The target is a ParB/RepB/Spo0J family partition protein from Tepidanaerobacter acetatoxydans.

Target sequence: MLGISRSNLSVVNIPLEEIQPNIYQPRKDFNDESLNELTNSIKSYGVLQPIVVRRNGRGGYEIIAGERRWRACQKAGLKEIPAIIKDAKDADTAILALMENIQREDL

Starting nanobody, numbered sequentially along its chain: QVQLQESGGGLVQAGGSLRLSCVASGRIDDDNFMVWFRQAPGKERKFVAAIIGDVTSSAESVKGRFTISRDNAKNTVHLQMNSLKPEDTAVYYCHSLDLDTGEKYWGKGTQVTVSS

Backbone model:
Amino acid sequence: MLGISRSNLSVVNIPLEEIQPNIYQPRKDFNDESLNELTNSIKSYGVLQPIVVRRNGRGGYEIIAGERRWRACQKAGLKEIPAIIKDAKDADTAILALMENIQREDL
Amino acid sequence: QVQLQESGGGLVQAGGSLRLSCVASGRIDDDNFMVWFRQAPGKERKFVAAIIGDVTSSAESVKGRFTISRDNAKNTVHLQMNSLKPEDTAVYYCHSLDLDTGEKYWGKGTQVTVSS
């Protein structure tokens, strides 16, 4: 490891096309103005916080949190997005990875 | 600008229960990582429980006794605290991380005191 903390080992880049939205989310009306603002932020600064996904059992991923970031990355023309993969046996690790991002002030 | 307000704290005897609430002034949903922390006098603030989407986790010291939940329609996160012990005495803080913006917000805290 290149001196990266263990929390960084939990974040991986996943191709956008391997990710599908959470089918149990009732809202599909992503506001174009706020989505455009997020898209511009992503173009300028990248994705600051990883999305959270789970494996869907068919070789892809389902979004647990971060559908707006995923759609904004698509509009920004990115091919991948940083993600935390929640494993059925590893729920505590996903939370800990996000906690470390909270407690890490910045670079 | 999201403001968080905790409530539901108080004095309770050991073995009792309390339900804390954290109400947000703005929208909180699956894109908000919500966390309860607690801080005993003279000690560092410590993780208690967190929720993101439908995924939850809690500190080992409270596992099985405390349950975090979220009501997005009411912009509220709850901490159900059962089987309380004197060691649970602390100020409990709600924290929100907006995963879209990276913005962090803290509540002012609510005191929980567990008498032996």

All structures and outcomes here come from computational predictions of the binding interface, not from measurements.

We begin with the binder mutations F33→L/L99→I. In CDR1, F33 rests against target I95, L98, M99 and I102; in CDR3, L99 meets target Q49 and R69, hydrogen bonding to R69 through its backbone. Scoring places the pair below the starting design in predicted affinity. No reliable binding arrangement emerges, so contacts cannot explain the loss.

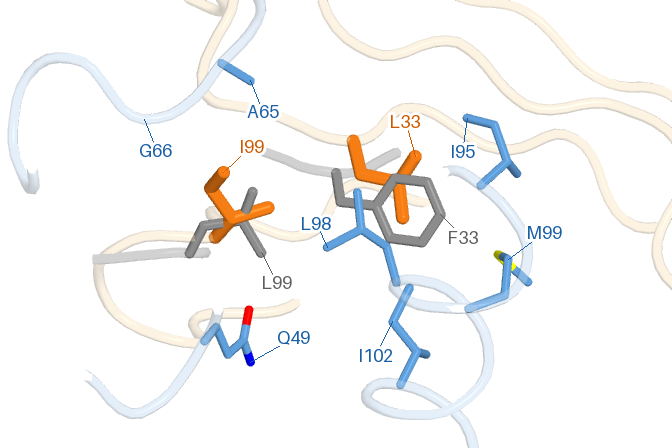
F33→L/L99→I near target Q49, I95, L98, M99 and I102, with old side chains gray, new ones orange and target residues blue. Here and below, any dashes link polar atoms that lie close in one sampled model; the text goes by what most predictions agree on, which may be fewer bonds.

Next comes V55→L/E103→A/K104→Q. V55, in CDR2, touches target I64, K86 and I95. In CDR3, E103 has no steady partner, while K104 lies against target I102 and hydrogen bonds to its backbone. As a result, predicted affinity increases, and this becomes the parent sequence on which we build. L55 also reaches target A91, while A103 and Q104 make no lasting contact. Binder D29 and D31 gain salt bridges to target R27, although some packing against target M99 disappears. The longer leucine may fill its site better, but the mutations share the credit.

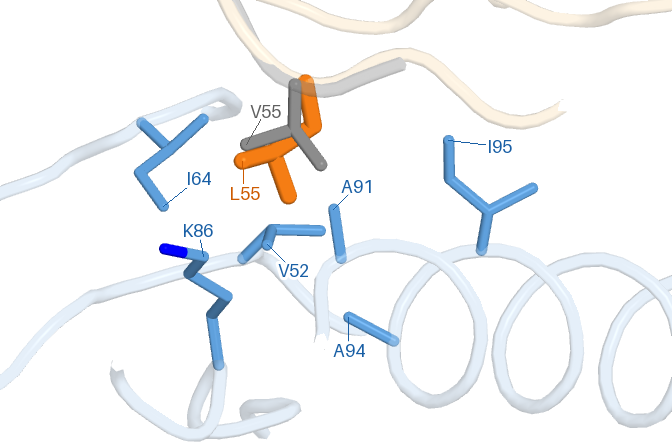
V55→L beside target I64, K86, A91 and I95.

In D30→N/L97→F, the CDR1 aspartate only grazes target A65, and the CDR3 leucine touches target I102. The prediction is an affinity gain, so both mutations join the parent sequence. N30 remains peripheral, while F97 spans target Q49 and I102. That extra coverage may outweigh the loss of binder D31's salt bridge to target R69.

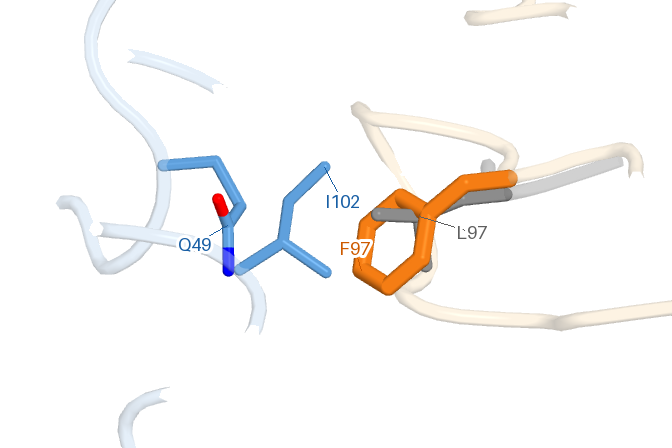
L97→F beside target Q49 and I102.

D31→E/D54→V/D100→N alters three acidic residues. D31 hydrogen bonds to the backbone of target G66, D54 in CDR2 pairs with target R54, and D100 in CDR3 pairs with target R68 and R69. Computed affinity falls far below that of the parent sequence. E31 gains contacts, including a salt bridge to target R69, but V54 and N100 are neutral and forfeit theirs. Losing charge complementarity with the arginines probably dominates.

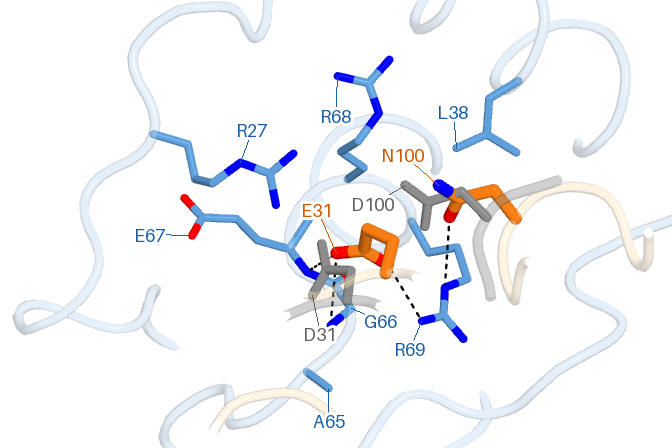
D31→E/D100→N near target G66, E67, R68 and R69.

Now consider L55→I/S57→L/L99→M. In the parent sequence, L55 touches target I64, K86 and A91; S57, in CDR2, sits against target D92 and I95, hydrogen bonding to D92; and L99 meets target Q49, L98 and I102. With these mutations, predicted affinity decreases. The binder shifts: I55 trades target A91 for I95, L57 reaches target L96 but loses the hydrogen bond, and M99 keeps only a backbone bond to target R69. The new contacts apparently fail to repay those lost.

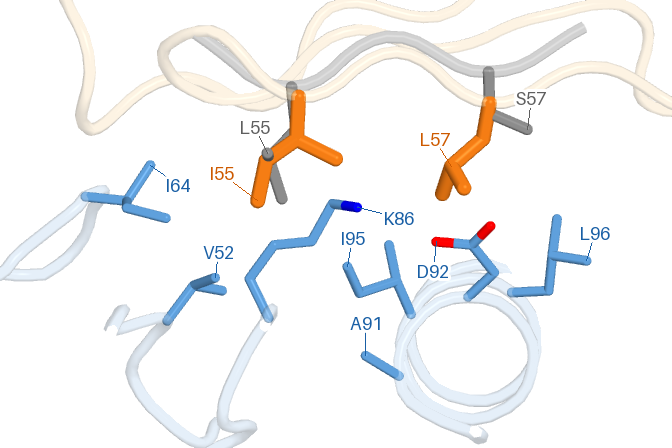
L55→I/S57→L near target I64, K86, A91, D92, I95 and L96.

The step S57→N/F97→M replaces the serine bonded to target D92 and the ring lying against target Q49 and I102. The prediction points to a large affinity loss. N57 stays in contact without the hydrogen bond, M97 misses target I102, and binder framework residue K63 loses its salt bridge to target D92. Weaker anchoring at both sites is a plausible cause.

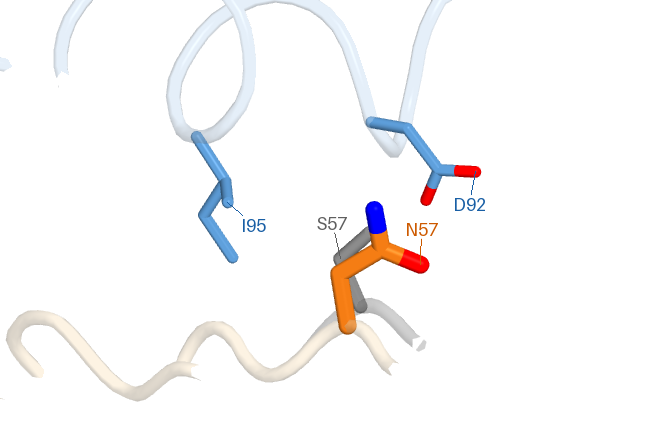
S57→N beside target D92 and I95.

D54→S/S57→G/F97→Q changes the binder's partners for target R54, for D92 and I95, and for Q49 and I102, respectively. This variant ranks far below the parent sequence in modelled affinity. S54 forms no salt bridge and G57 scarcely reaches the target, although Q97 still touches target I102. Shortening the CDR2 side chains likely costs useful polar interactions.

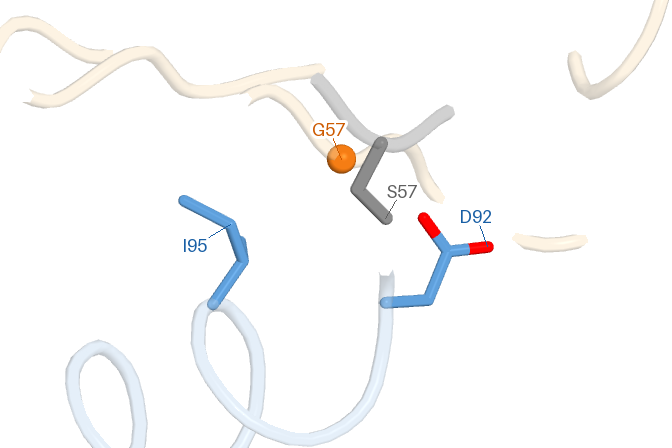
S57→G beside target D92 and I95.

With G53→A/F97→V, we change a CDR2 glycine that skims target I64 and, again, the ring against target Q49 and I102. Predicted affinity rises, and the parent sequence takes both mutations. The new methyl group of A53 settles against target I64, V97 keeps target I102, and binder D31 regains its salt bridge to target R69. A ring at 97 is evidently dispensable, though we cannot tell which mutation supplies the gain.

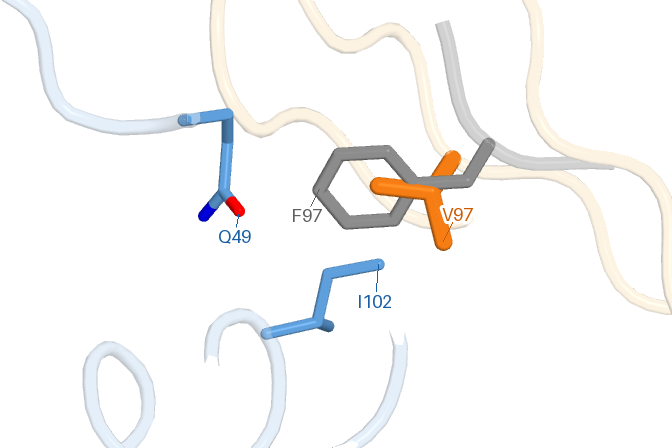
F97→V beside target Q49 and I102.

D31→Y/D54→Q replaces the aspartates paired with target R69 and R54; D31 also bonds to the backbone of target G66. A large drop in affinity is predicted. Both new side chains merely brush the target, and those bonds disappear. Polarity alone seems a poor substitute for negative charge beside these arginines.

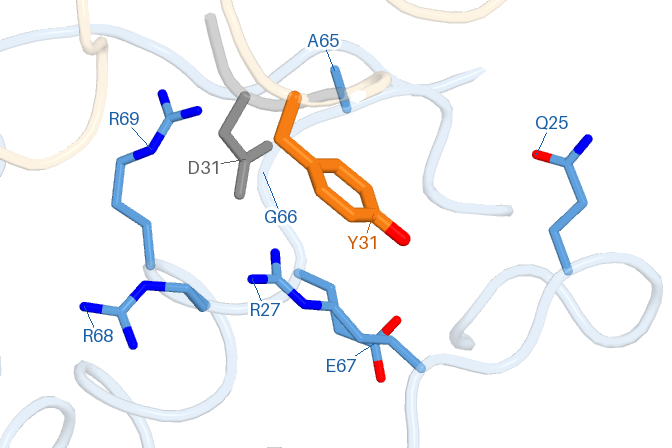
D31→Y near target Q25, G66, E67 and R69.

F33→L/L99→I now returns on the current parent sequence, where F33 covers target I95, L98, M99 and I102, and L99 touches target Q49, L98 and I102. Scoring puts its predicted affinity far below the parent's. L33 retains only target L98, while I99 lies against target A65 and L98, with a backbone bond to R69. Neither holds target I102, and binder D31 loses its salt bridge. Poorer coverage of the hydrophobic helix face is a likely reason.

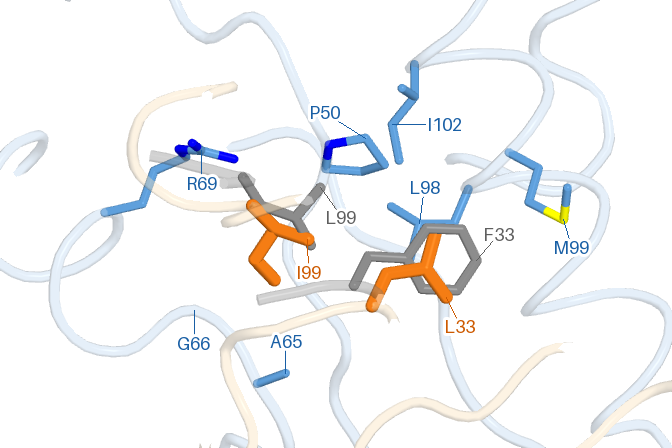
F33→L/L99→I near target A65, R69, L98, M99 and I102.

F33→L/D100→G combines that same ring replacement with removal of the side chain that touches target L38 and pairs with target R68 and R69. As a result, computed affinity decreases. L33 only grazes target M99 and I102, and G100 makes little contact. Leucine again looks too small for this surface, but the lost salt bridges could matter as well.

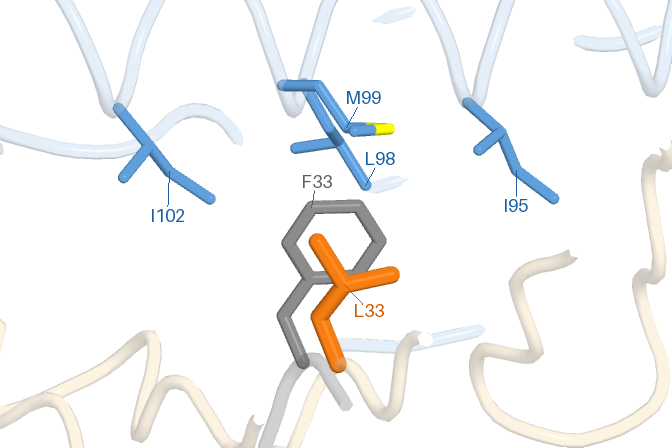
F33→L beside target I95, L98, M99 and I102.

In I52→N/L99→Y, the CDR2 isoleucine lies against target A65, I95 and L98, and the leucine against target Q49, L98 and I102. The forecast is a large loss of affinity. The complex cannot be modelled with confidence. A polar amide in a greasy site and a bulky ring at 99 are both possible causes.

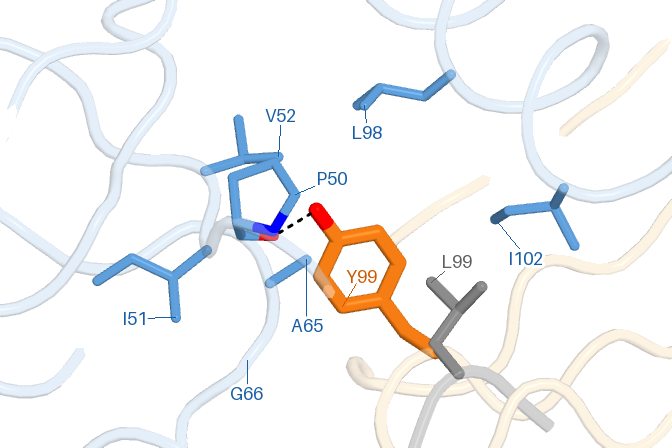
L99→Y near target A65, L98 and I102.

D29→E/L99→Y pairs the same replacement of the leucine beside target Q49, L98 and I102 with a change to a CDR1 residue that currently has no steady contact. Predicted affinity lands far below the parent's, again without a dependable binding arrangement. Since D29→E is conservative and peripheral, suspicion falls on the tyrosine, though it is not tested alone.

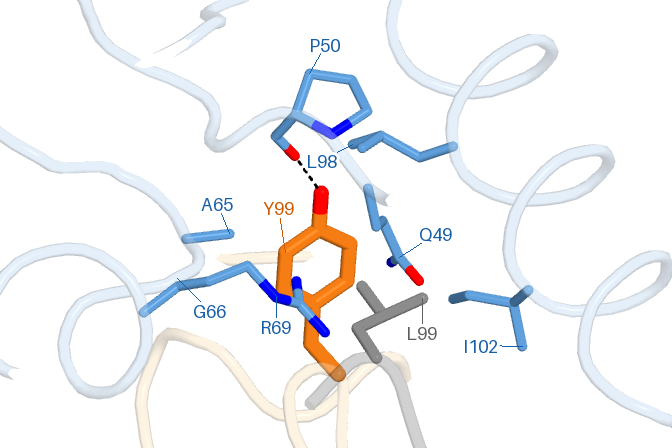
L99→Y near target Q49, R69, L98 and I102.

A53→L/L55→Y enlarges neighboring CDR2 residues: A53 touches target I64, and L55 touches target I64, K86 and A91. Expected affinity decreases sharply, and the binder's placement becomes uncertain. Modest enlargement at these positions accompanied earlier gains, so this much bulk may exceed the available room.

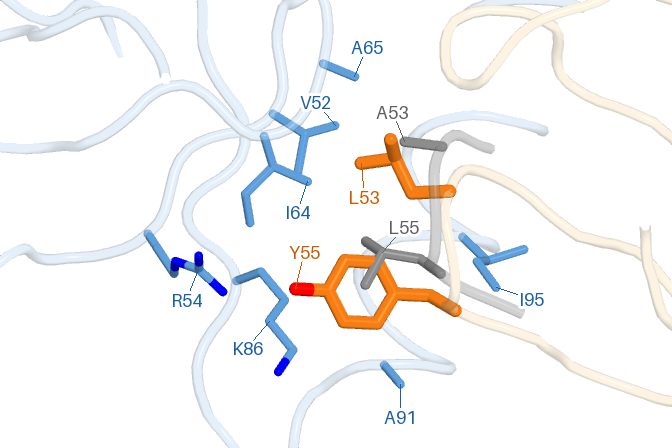
A53→L/L55→Y near target R54, I64, K86 and A91.

D54→G/L99→P replaces the partner of target R54 and the leucine against target Q49, L98 and I102. The prediction signals a large affinity loss. The binder moves, G54 has no steady contact, and P99 touches only target R69. Glycine cannot make a salt bridge and proline constrains the backbone, so both loops may lose their fit.

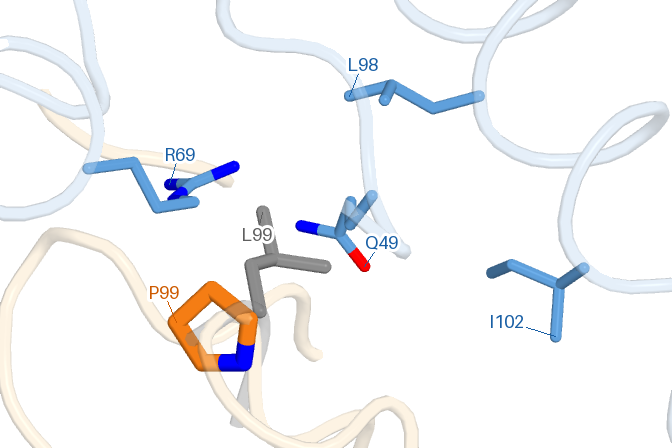
L99→P near target Q49, R69, L98 and I102.

F33→Y/D54→Y/D100→Q changes the ring on the target's hydrophobic helix face and the aspartates paired with target R54, R68 and R69. Its modelled affinity ranks far below the parent's. Y33 preserves the ring's contacts and adds a hydrogen bond to the backbone of target I95. Y54 leans on target I64 and Q100 hydrogen bonds to target R68, but their salt bridges are gone, which probably matters more than the added hydroxyl at 33.

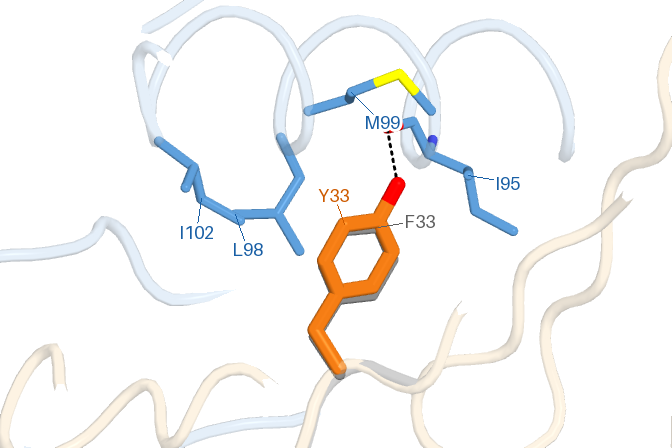
F33→Y beside target I95, L98, M99 and I102.

I52→V/L55→E/L99→Q alters the aliphatic residues against target A65, I95 and L98; I64, K86 and A91; and Q49, L98 and I102, respectively. With this combination, predicted affinity falls steeply. No trustworthy complex emerges to explain it, but trimming one hydrophobic side chain and making the others polar plausibly weakens packing.

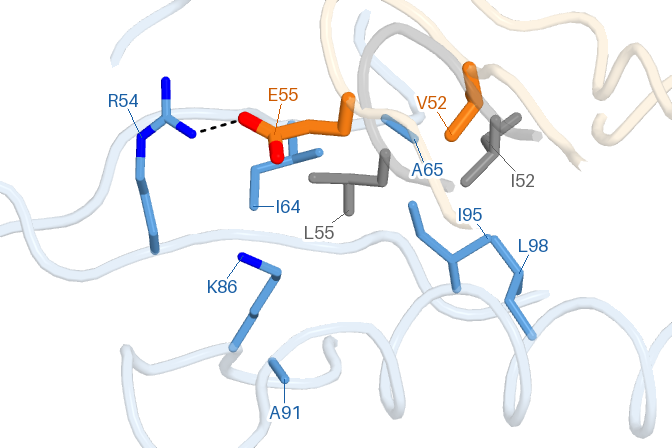
I52→V/L55→E near target I64, A65, K86, A91, I95 and L98.

The best design overall carries D30→N/G53→A/V55→L/L97→V/E103→A/K104→Q. Its interface is modelled confidently, and its predicted affinity is far above that of the starting design.

Final sequence: QVQLQESGGGLVQAGGSLRLSCVASGRIDNDNFMVWFRQAPGKERKFVAAIIADLTSSAESVKGRFTISRDNAKNTVHLQMNSLKPEDTAVYYCHSVDLDTGAQYWGKGTQVTVSS

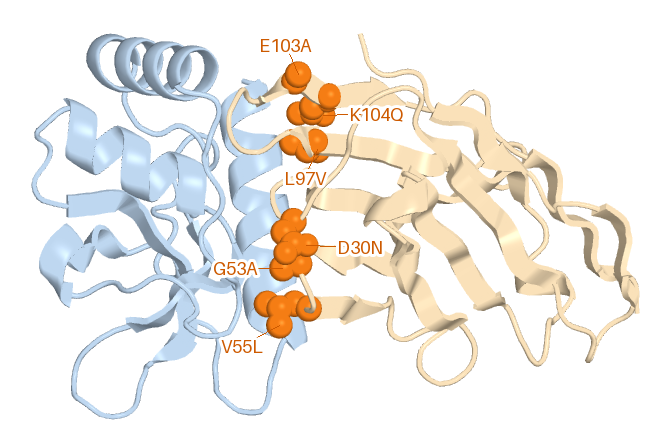
The whole final complex, with the target pale blue, the binder pale orange and side chains that differ from the start as orange spheres.

For this target, the predictions favor well-fitted hydrophobic side chains supported by charge pairs. The target helix bearing I95, L98, M99 and I102 is best covered by an aromatic ring at binder position 33, with I52, framework F47, leucine at 99 and a hydrophobic residue such as valine at 97. Near target I64, alanine at binder 53 and leucine at 55 appear to supply enough bulk.

The target's arginines favor acidic partners: binder D54 for R54, D100 for R68 and R69, and D31 for R69. Target D92 is served by the small hydroxyl side chain of binder S57 and the positive charge of K63.

The predictions argue against neutralizing those aspartates, shrinking F33, replacing S57 or L99, crowding positions 53 and 55, or putting polar groups in the hydrophobic sites. Because every step combines mutations, these preferences remain inferences rather than isolated effects.